# Side-chain edits in a minibinder against FlgN

The target was the flagellar export chaperone FlgN from an unclassified Marinobacterium.

Target sequence: MANFSEQLNQANSSIDELYSLLQSEFAALTDQDLNRFQEVQPIKLTLLNNIKQFDQHKTRFITEASNPNKSEVSIEKLLSDEQKIAWSHFLSQLKACDELHRKIDQYLSQKIKTTNAILEILQVNKSHSATQLYDEFGTSKLSTIGNKISEA

Starting binder: MSSPSSVFPILEEILELYARYKVLRRKDRKQAKQLREIARDAYKDSNNEEAREEFEEMEEEEEEE

Co-folded model of the target and the binder:
């Protein structure tokens, strides 16, 4: 009984941390800091596992608090007014986390496409000319700074 | 006549970056799927009909993938 209220409060703490962590994860991607992005992953997994455990407890709570033959018991009918507020927060944060996760996936997909396009250019230039690749990325123009080769 | 070998280190760096993005995306998609399942179950147990319908529409779009 009191166990569910504590579990819901802990779930809200975990999902608030998850949302903040996802914001940091997205910032790491936009900053191109893949080491920081990778450091986030085990913490994210831990938070998701905590939320999954709460989801399992929620299911048991509903099953034990309702008649087995009643299939449409809304969890709000089983909650106090204070618990309804905490539950509403949990739902809102789940949606916010899902939306931010979708943005992260879209960004990663875009980076994969861009990186693959660069690889195709490099593979073509590897079979034709490495000098052409330098001109496209600007590195060959830097090599002319010292007038080492006789050209102006 | 000699081809410069300086292109090879650049290619290696881009290949490594590509591999890192693919691994990270695969992990992210697994975690996103787990979160979506938890959200679906939570909204199924709730009286928020509008949010439930919106969530079901997003799942249908992903199945077309």
């Amino acid at each position: 009984m009191a166990n569910f209220s504590e579990q819901l409060n802990q779930a809200n703490s975990s999902i608030d941390e998850l949302y903040s962590l996802l914001q940091s994860e997205f910032a790491a991607l936009t900053d191109q800091d893949l080491n920081r992005f990778q450091e986030v992953q085990p913490i994210k997994l831990t938070l998701l596992n905590n939320i999954k455990q709460f989801d399992q407890h929620k299911t048991r709570f509903i099953t034990e608090a309702s008649n087995p033959n009643k299939s449409e018991v809304s969890i709000e009918k089983l909650l106090s007014d204070e618990q309804k507020i905490a539950w509403s927060h949990f739902l809102s944060q789940l949606k916010a986390c899902d939306e931010l996760h979708r943005k992260i996936d879209q960004y990663l997909s875009q980076k994969i496409k861009t990186t693959n396009a660069i690889l195709e250019i490099l593979q073509v230039n590897k079979s034709h000319s490495a000098t052409q690749l330098y001109d496209e990325f600007g590195t060959s123009k830097l090599s002319t700074i010292g007038n080492k080769i006789s050209e102006a | 006549m000699s081809s410069p070998s300086s292109v090879f280190p650049i290619l290696e760096e881009i290949l490594e970056l590509y591999a890192r993005y693919k691994v990270l995306r695969r992990k992210d998609r697994k975690q996103a799927k787990q979160l979506r399942e938890i959200a679906r179950d939570a909204y199924k147990d709730s009286n928020n009909e509008e949010a439930r319908e919106e969530f079901e529409e997003m799942e249908e779009e992903e199945e077309e993938e």

Binding was never measured; all structures and effects described here came from a structure prediction model.

## Step 1: Arg36→Leu

Arg36→Leu greatly weakened predicted binding. In the starting binder, Arg36 on the first helix formed a salt bridge with target Asp98, despite lying near the like-charged target Arg102. The variant could not be placed reliably, so its contacts were unknown. Leucine may have failed to supply a polar partner for Asp98. The starting design remained the current lead.

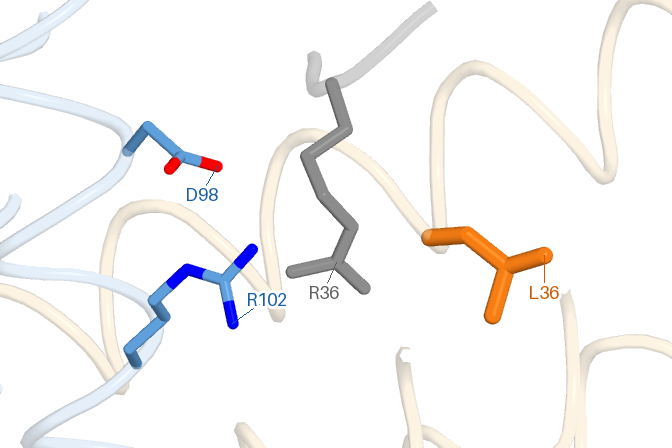
Arg36→Leu overlaid on the earlier pose near target Asp98 and Arg102, with the old side chain gray, the new one orange and target residues blue. Each close-up shows one of several predicted models, with close polar atoms joined by dashes; some don't hold up in repeat predictions, and the text doesn't count them.

## Step 2: Leu15→Phe and Asp45→Glu

Carrying Leu15→Phe and Asp45→Glu, the modelled complex appeared about as stable as the current lead. Both first-helix replacements preserved the existing chemistry. Phe15 still rested against target Leu119, while Glu45 kept the salt bridge to target Lys58 and the contacts with target Ile62 and Ile75. Neither edit was retained.

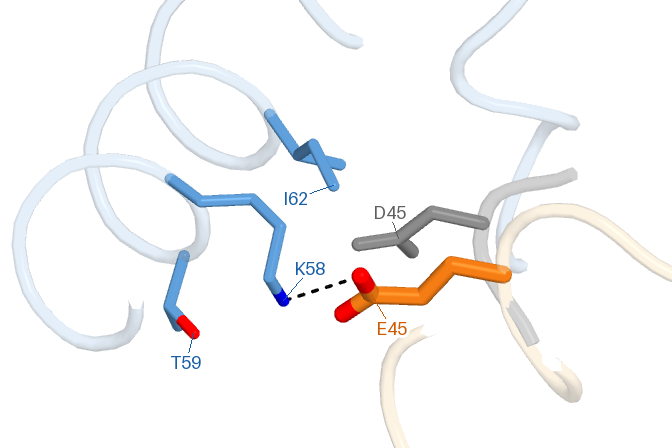
Asp45→Glu beside target Lys58, Thr59 and Ile62.

## Step 3: Tyr43→Phe and Ser46→Leu

Swapping in Tyr43→Phe and Ser46→Leu left an equally good binder in the prediction. Phe43 stayed against target Leu91 but lacked the hydroxyl that had bonded to its backbone. In the loop between the binder's helices, Leu46 gave up serine's hydrogen bond to target Glu76. Both bonds seemed dispensable here, although a new salt bridge from binder Arg29 to target Asp105 may have compensated. The lead was unchanged.

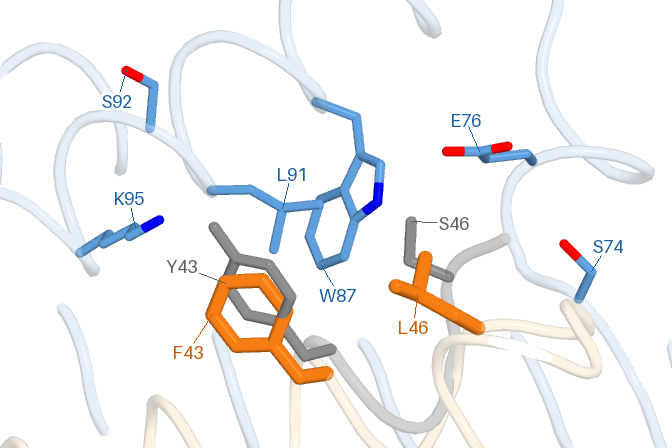
Tyr43→Phe and Ser46→Leu near target Glu76, Trp87 and Leu91.

## Step 4: Tyr21→Trp and Arg36→His

As a variant of the current lead, Tyr21→Trp with Arg36→His was predicted to bind about equally well and was not kept. Trp21 remained among target Leu34, Leu108 and Ile112, exchanging contact with target Lys111 for Leu29. His36 replaced the salt bridge to target Asp98 with a hydrogen bond. Alongside the leucine result, this suggested that position 36 needed a polar partner for Asp98, though not necessarily a charged one.

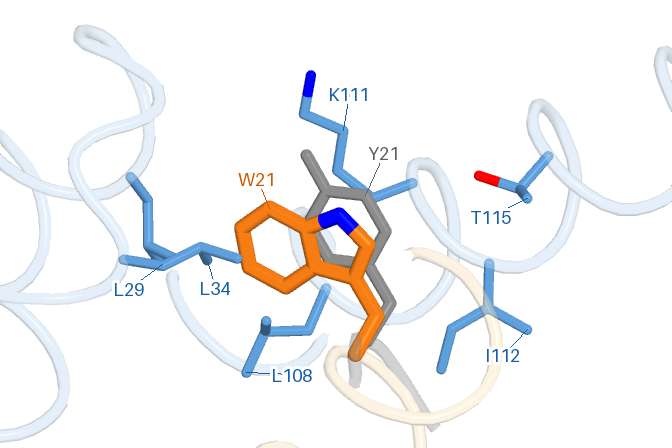
Tyr21→Trp among target Leu29, Leu34, Leu108, Lys111 and Ile112.

## Step 5: Arg29→Glu

Arg29→Glu sharply reduced predicted binding and was rejected. Arg29, on the binder's first helix, had lain against target Asp105. No dependable pose emerged for the variant, but repulsion was a plausible cause: the edit put an acid beside Asp105, already close to the binder's own Asp28.

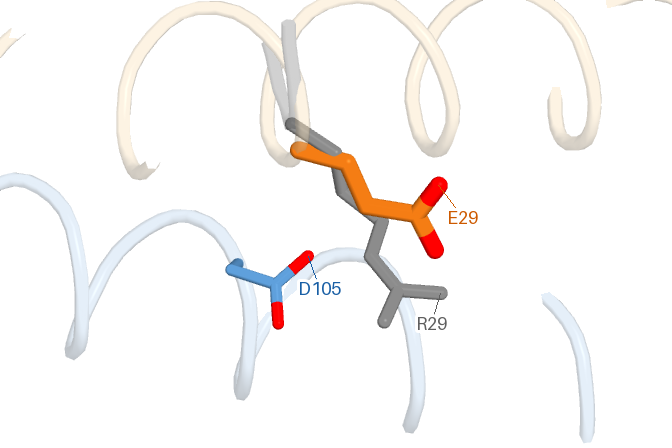
Arg29→Glu overlaid on the earlier pose beside target Asp105.

## Step 6: Tyr43→Trp

With Tyr43→Trp, the modelled complex appeared far less stable than the current lead, and the edit was dropped. Tyrosine had touched target Leu91 and hydrogen-bonded to its backbone; the variant's placement was too uncertain to read. Because phenylalanine had been tolerated without that bond, the bulk of the indole ring was the likelier problem.

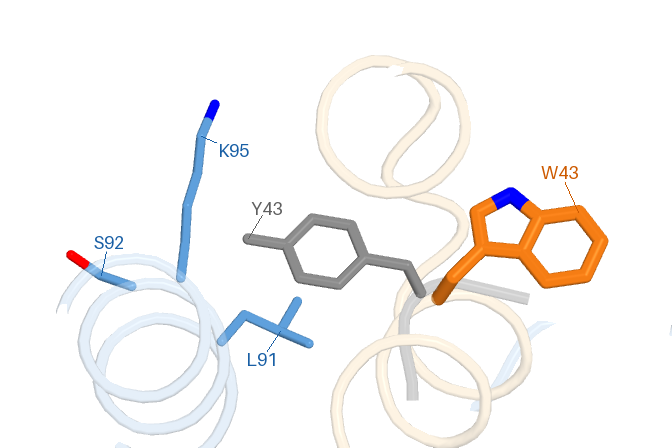
Tyr43→Trp overlaid on the earlier pose near target Leu91, Ser92 and Lys95.

## Step 7: Gln34→His and Ser46→Met

Introducing Gln34→His and Ser46→Met gave a weaker predicted binder, which was discarded. Gln34, on the first helix, had only grazed the target, whereas His34 met target Lys52. Met46 lost the hydrogen bond to target Glu76 and leaned on target Leu91, possibly displacing binder Tyr43, which lost its packing there. The cost could not be assigned to either edit alone.

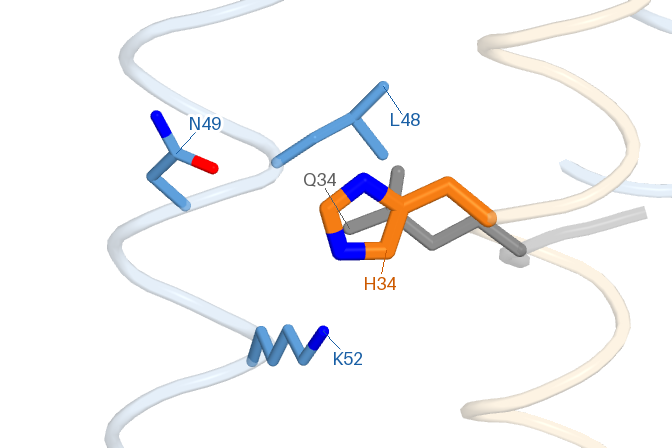
Gln34→His near target Leu48, Asn49 and Lys52.

## Step 8: Asp28→Leu

The Asp28→Leu variant was predicted to bind more strongly than the current lead and replaced it. Asp28, midway along the first helix, had formed a salt bridge with target Lys44 but sat close to the acidic target residues Glu25 and Asp105. Leu28 kept the contact with target Leu108 and also nestled against target His101, Ile104 and Asp105. Binder Arg29 gained a salt bridge to Asp105. Relief of repulsion and better nonpolar packing probably outweighed the lost bridge to Lys44.

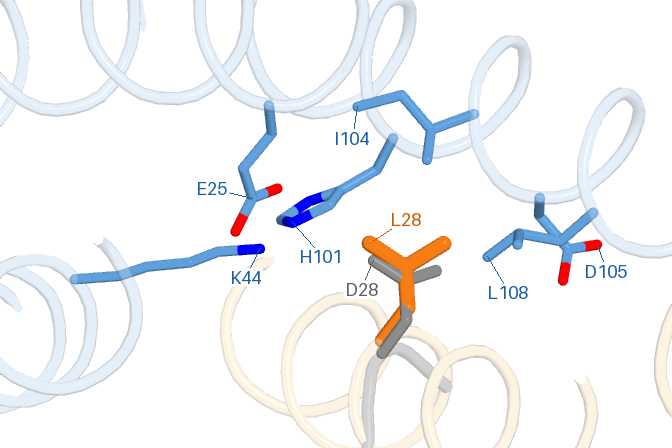
Asp28→Leu among target Glu25, Lys44, His101, Ile104, Asp105 and Leu108.

## Step 9: Met58→Lys

Met58→Lys left predicted binding essentially unchanged and was not adopted. Met58, on the binder's second helix, had touched target Asp98 and Arg102, while Lys58 touched only Arg102. The new charge formed no salt bridge with Asp98, and the position appeared to contribute little.

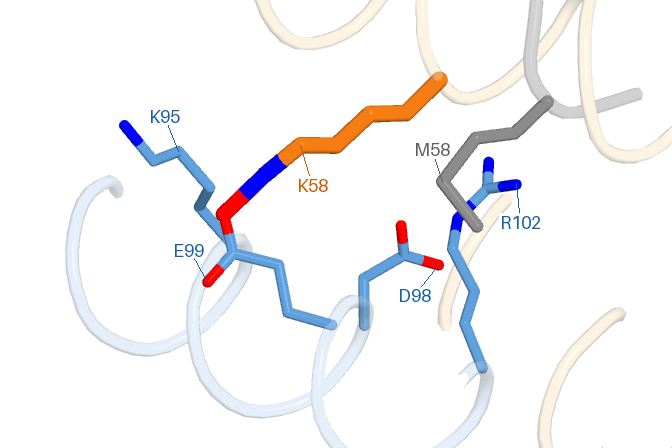
Met58→Lys near target Lys95, Asp98, Glu99 and Arg102.

## Step 10: Ile38→Met and Ser46→Gly

Carrying Ile38→Met and Ser46→Gly, the complex was computed to be much less stable than the current lead, and both edits were dropped. Met38, on the first helix, kept isoleucine's contacts with target Ile51, Lys52 and Asp55. Gly46 lost serine's hydrogen bonds to target Glu76 and Trp87. Since leucine had been tolerated at position 46, lost bonds alone were a doubtful explanation. Glycine may have loosened the loop, or the flexible methionine may have fitted less well.

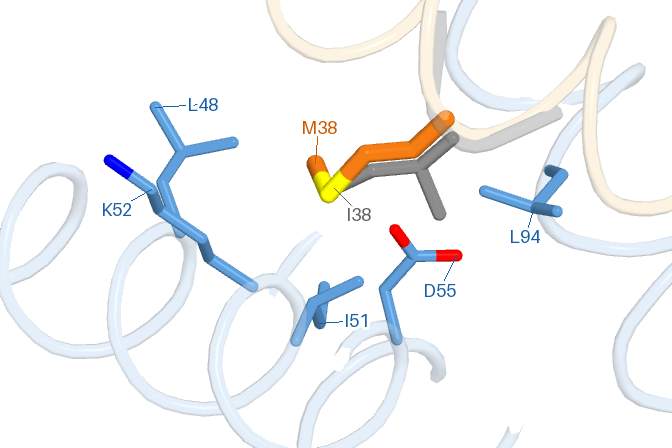
Ile38→Met near target Ile51, Lys52 and Asp55.

## Step 11: Phe8→Val and Lys22→Met

Swapping in Phe8→Val and Lys22→Met produced a binder of similar predicted strength, so the lead stood. Phe8, in the binder's N-terminal loop, had touched target Lys126, whereas the shorter valine made no consistent contact. Met22 lay against target Ile112 as lysine had, suggesting that this contact relied on the side chain's nonpolar stretch rather than its charge.

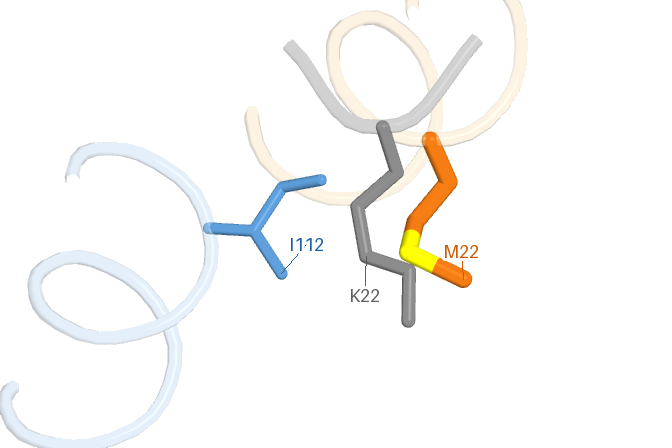
Lys22→Met beside target Ile112.

## Step 12: Leu35→Val and Glu54→Asp

As a variant of the current lead, Leu35→Val with Glu54→Asp was about equally effective in the model and was not kept. Leu35, on the first helix, had reached target Leu18, Leu48, Leu94, Cys97 and His101; valine reached only His101. On the second helix, Asp54 preserved the salt bridge to target Lys95. The contacts did not readily explain this tolerance, though binder Ile38 newly touched target Leu94.

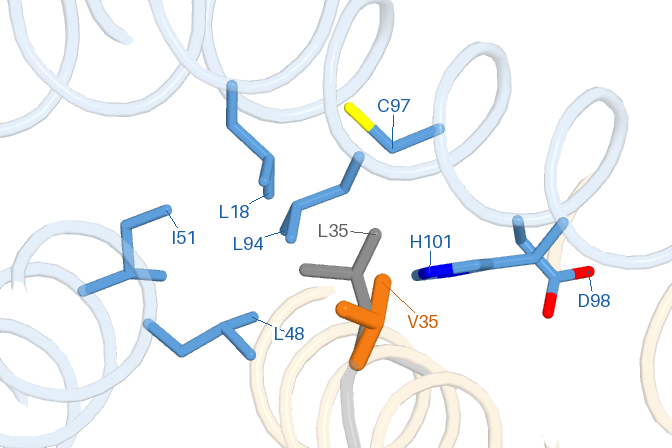
Leu35→Val near target Leu18, Leu48, Leu94, Cys97 and His101.

## Step 13: Leu24→Ile

Leu24→Ile had no clear effect on predicted binding and was set aside. This first-helix position stayed against target Phe37 but traded target Leu34 and Gln38 for Leu29 and Leu108. Binder Arg20 lost its hydrogen bonds to target Asn35 and Gln38. The hydrophobic patch apparently accommodated either isomer.

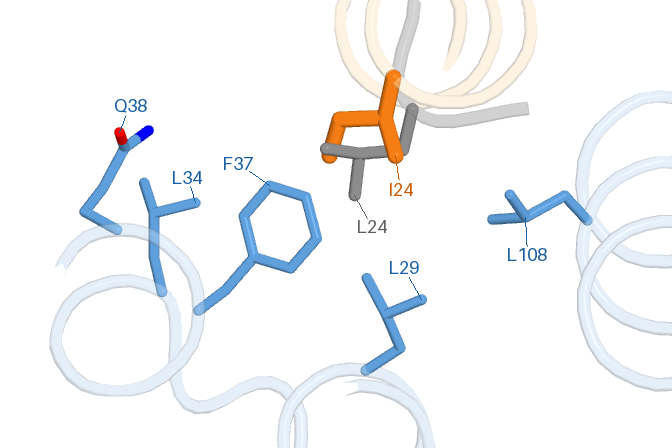
Leu24→Ile among target Leu29, Leu34, Phe37, Gln38 and Leu108.

## Step 14: Gln31→Tyr and Glu54→Leu

With Gln31→Tyr and Glu54→Leu, the modelled complex appeared more stable than the current lead, and both edits were carried forward. Gln31, on the first helix, had hydrogen-bonded to target Gln41 and Lys44 and touched target Leu48. Tyr31 lost those bonds but laid its ring against the same residues and target Leu45. Leu54 exchanged a salt bridge with target Lys95 for packing against that lysine. Broader nonpolar contact probably helped, but neither edit was tested alone.

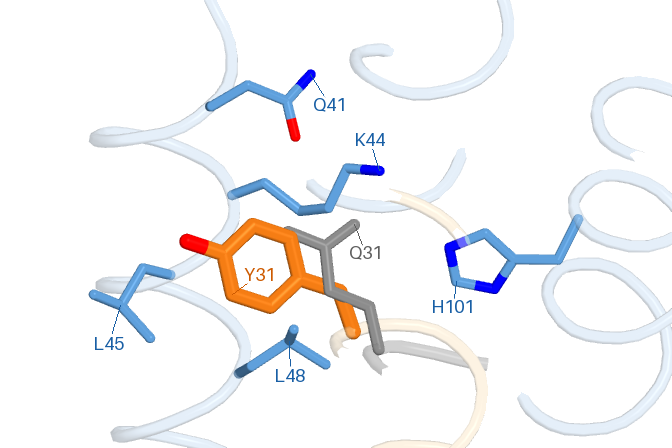
Gln31→Tyr beside target Gln41, Lys44, Leu45 and Leu48.

## Step 15: Leu28→Tyr and Asn47→Lys

Introducing Leu28→Tyr and Asn47→Lys left a weaker predicted binder, and the pair was rejected. Tyr28 hydrogen-bonded to target Glu25 and reached target Phe37, but lost contact with target Asp105. In the binder's loop, Lys47 bonded to the backbone of target Ser71 and lost asparagine's contacts with target Glu76. Crowding at position 28 or a disturbed loop could have been responsible.

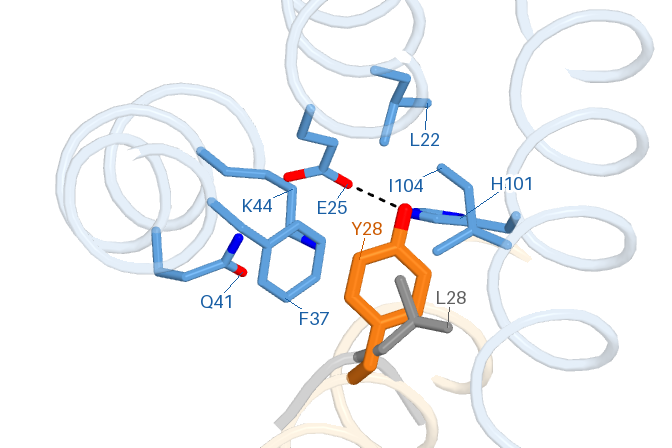
Leu28→Tyr near target Glu25, Phe37, His101 and Ile104.

## Step 16: Gln34→Asp and Ala39→Leu

The variant with Gln34→Asp and Ala39→Leu was predicted to bind more weakly than the current lead and was discarded. Unlike the marginally placed glutamine, Asp34 formed a salt bridge with target Lys52. Leu39, on the first helix, extended beyond alanine's partner, target Leu94, to target Lys95 and Asp98. Its bulk may have disturbed the fit, as binder Leu35, Tyr43 and Ser46 lost contacts.

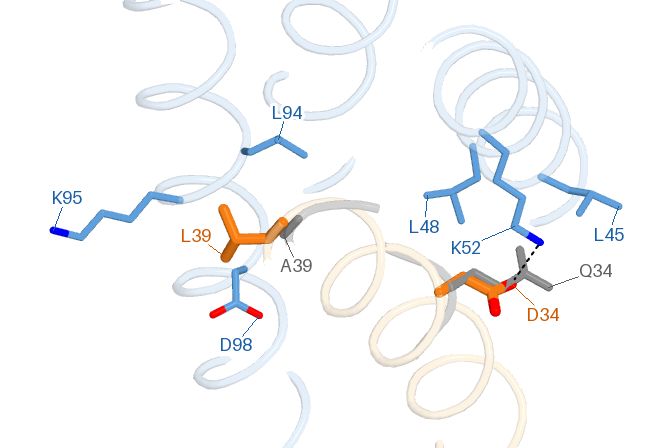
Gln34→Asp and Ala39→Leu near target Lys52, Leu94, Lys95 and Asp98.

## Step 17: Tyr21→Lys and Gln34→Asp

Tyr21→Lys with Gln34→Asp left predicted binding about the same, and the lead was unchanged. Lys21 kept tyrosine's contacts with target Leu34, Leu108 and Ile112, lost target Lys111 and hydrogen-bonded to target Thr115. Its long aliphatic stem apparently substituted for the ring. Asp34 made no lasting contact this time, and its tolerance here pointed tentatively to Leu39 as the liability in the previous step.

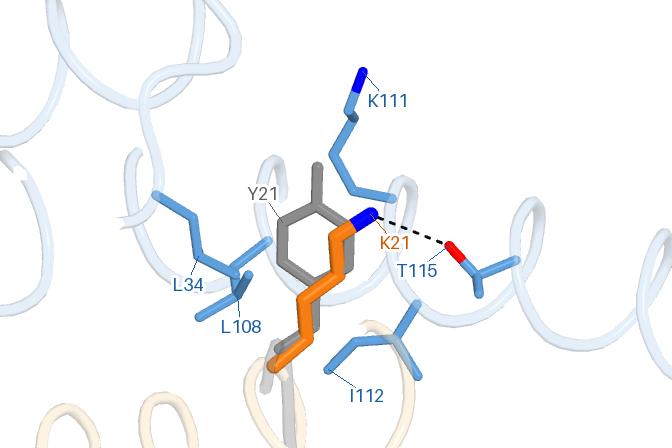
Tyr21→Lys among target Leu34, Leu108, Lys111, Ile112 and Thr115.

## Step 18: Phe8→Tyr and Tyr43→Ser

Carrying Phe8→Tyr and Tyr43→Ser, the modelled complex appeared as stable as the current lead, and neither edit was kept. Tyr8 lost phenylalanine's contact with target Ile149. Ser43 gave up target Leu91, Leu94 and the backbone bond to target Lys95. Neighbors may have compensated: binder Glu50 reached target Leu91, binder Glu53 paired with target Lys95, and binder Asn48 bonded to target Glu76.

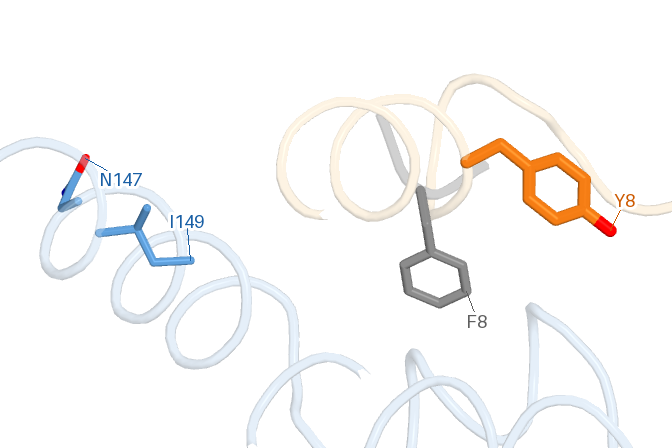
Phe8→Tyr near target Asn147 and Ile149.

## The final design

The best design came from step 14 and carried Asp28→Leu, Gln31→Tyr and Glu54→Leu. Its predicted binding was far better than that of the starting design, and its interface was modelled with confidence.

Final binder: MSSPSSVFPILEEILELYARYKVLRRKLRKYAKQLREIARDAYKDSNNEEARELFEEMEEEEEEE

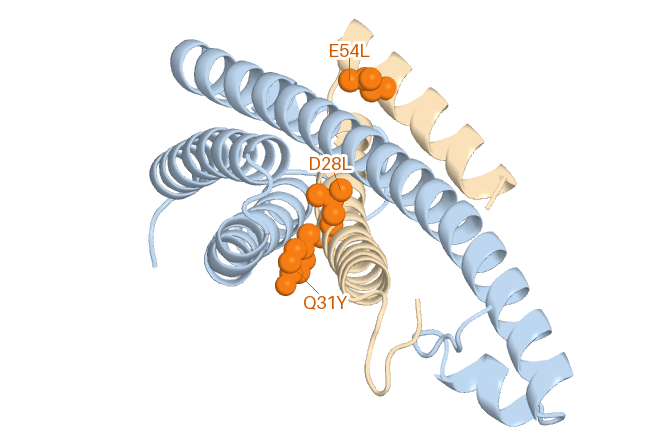
The final complex, with the target pale blue, the binder pale orange and the side chains that differ from the start as orange spheres.

## What the predictions favored against FlgN

The binder's long first helix carried most of the interface. Binder Leu11, Ile14, Leu15, Tyr18, Tyr21 and Leu24 covered a largely hydrophobic surface that included target Leu34, Phe37, Leu108, Ile112, Leu119 and Leu122. Further along, binder Leu35, Ile38, Ala39 and Ala42 met target Leu48, Ile51, Trp87 and Leu94. The predictions favored nonpolar packing between these stretches, most clearly leucine at binder position 28. Tyrosine at 31 and leucine at 54 were supported only as a pair.

Acidic target residues were matched by basic or polar partners: binder Arg25 and Arg29 faced target Asp105, and arginine or histidine at 36 served target Asp98. An acid at binder position 45 paired with target Lys58, and the adjoining Ser46 and Asn47 held target Glu76. Binder positions 8, 21, 22 and 58 tolerated the replacements tried.

The predictions argued against acids at binder positions 28 and 29, leucine at 36 and tryptophan at 43, where smaller residues were tolerated. Evidence from paired edits also counselled caution with tyrosine at 28, histidine at 34, methionine at 38, leucine at 39, glycine or methionine at 46, and lysine at 47.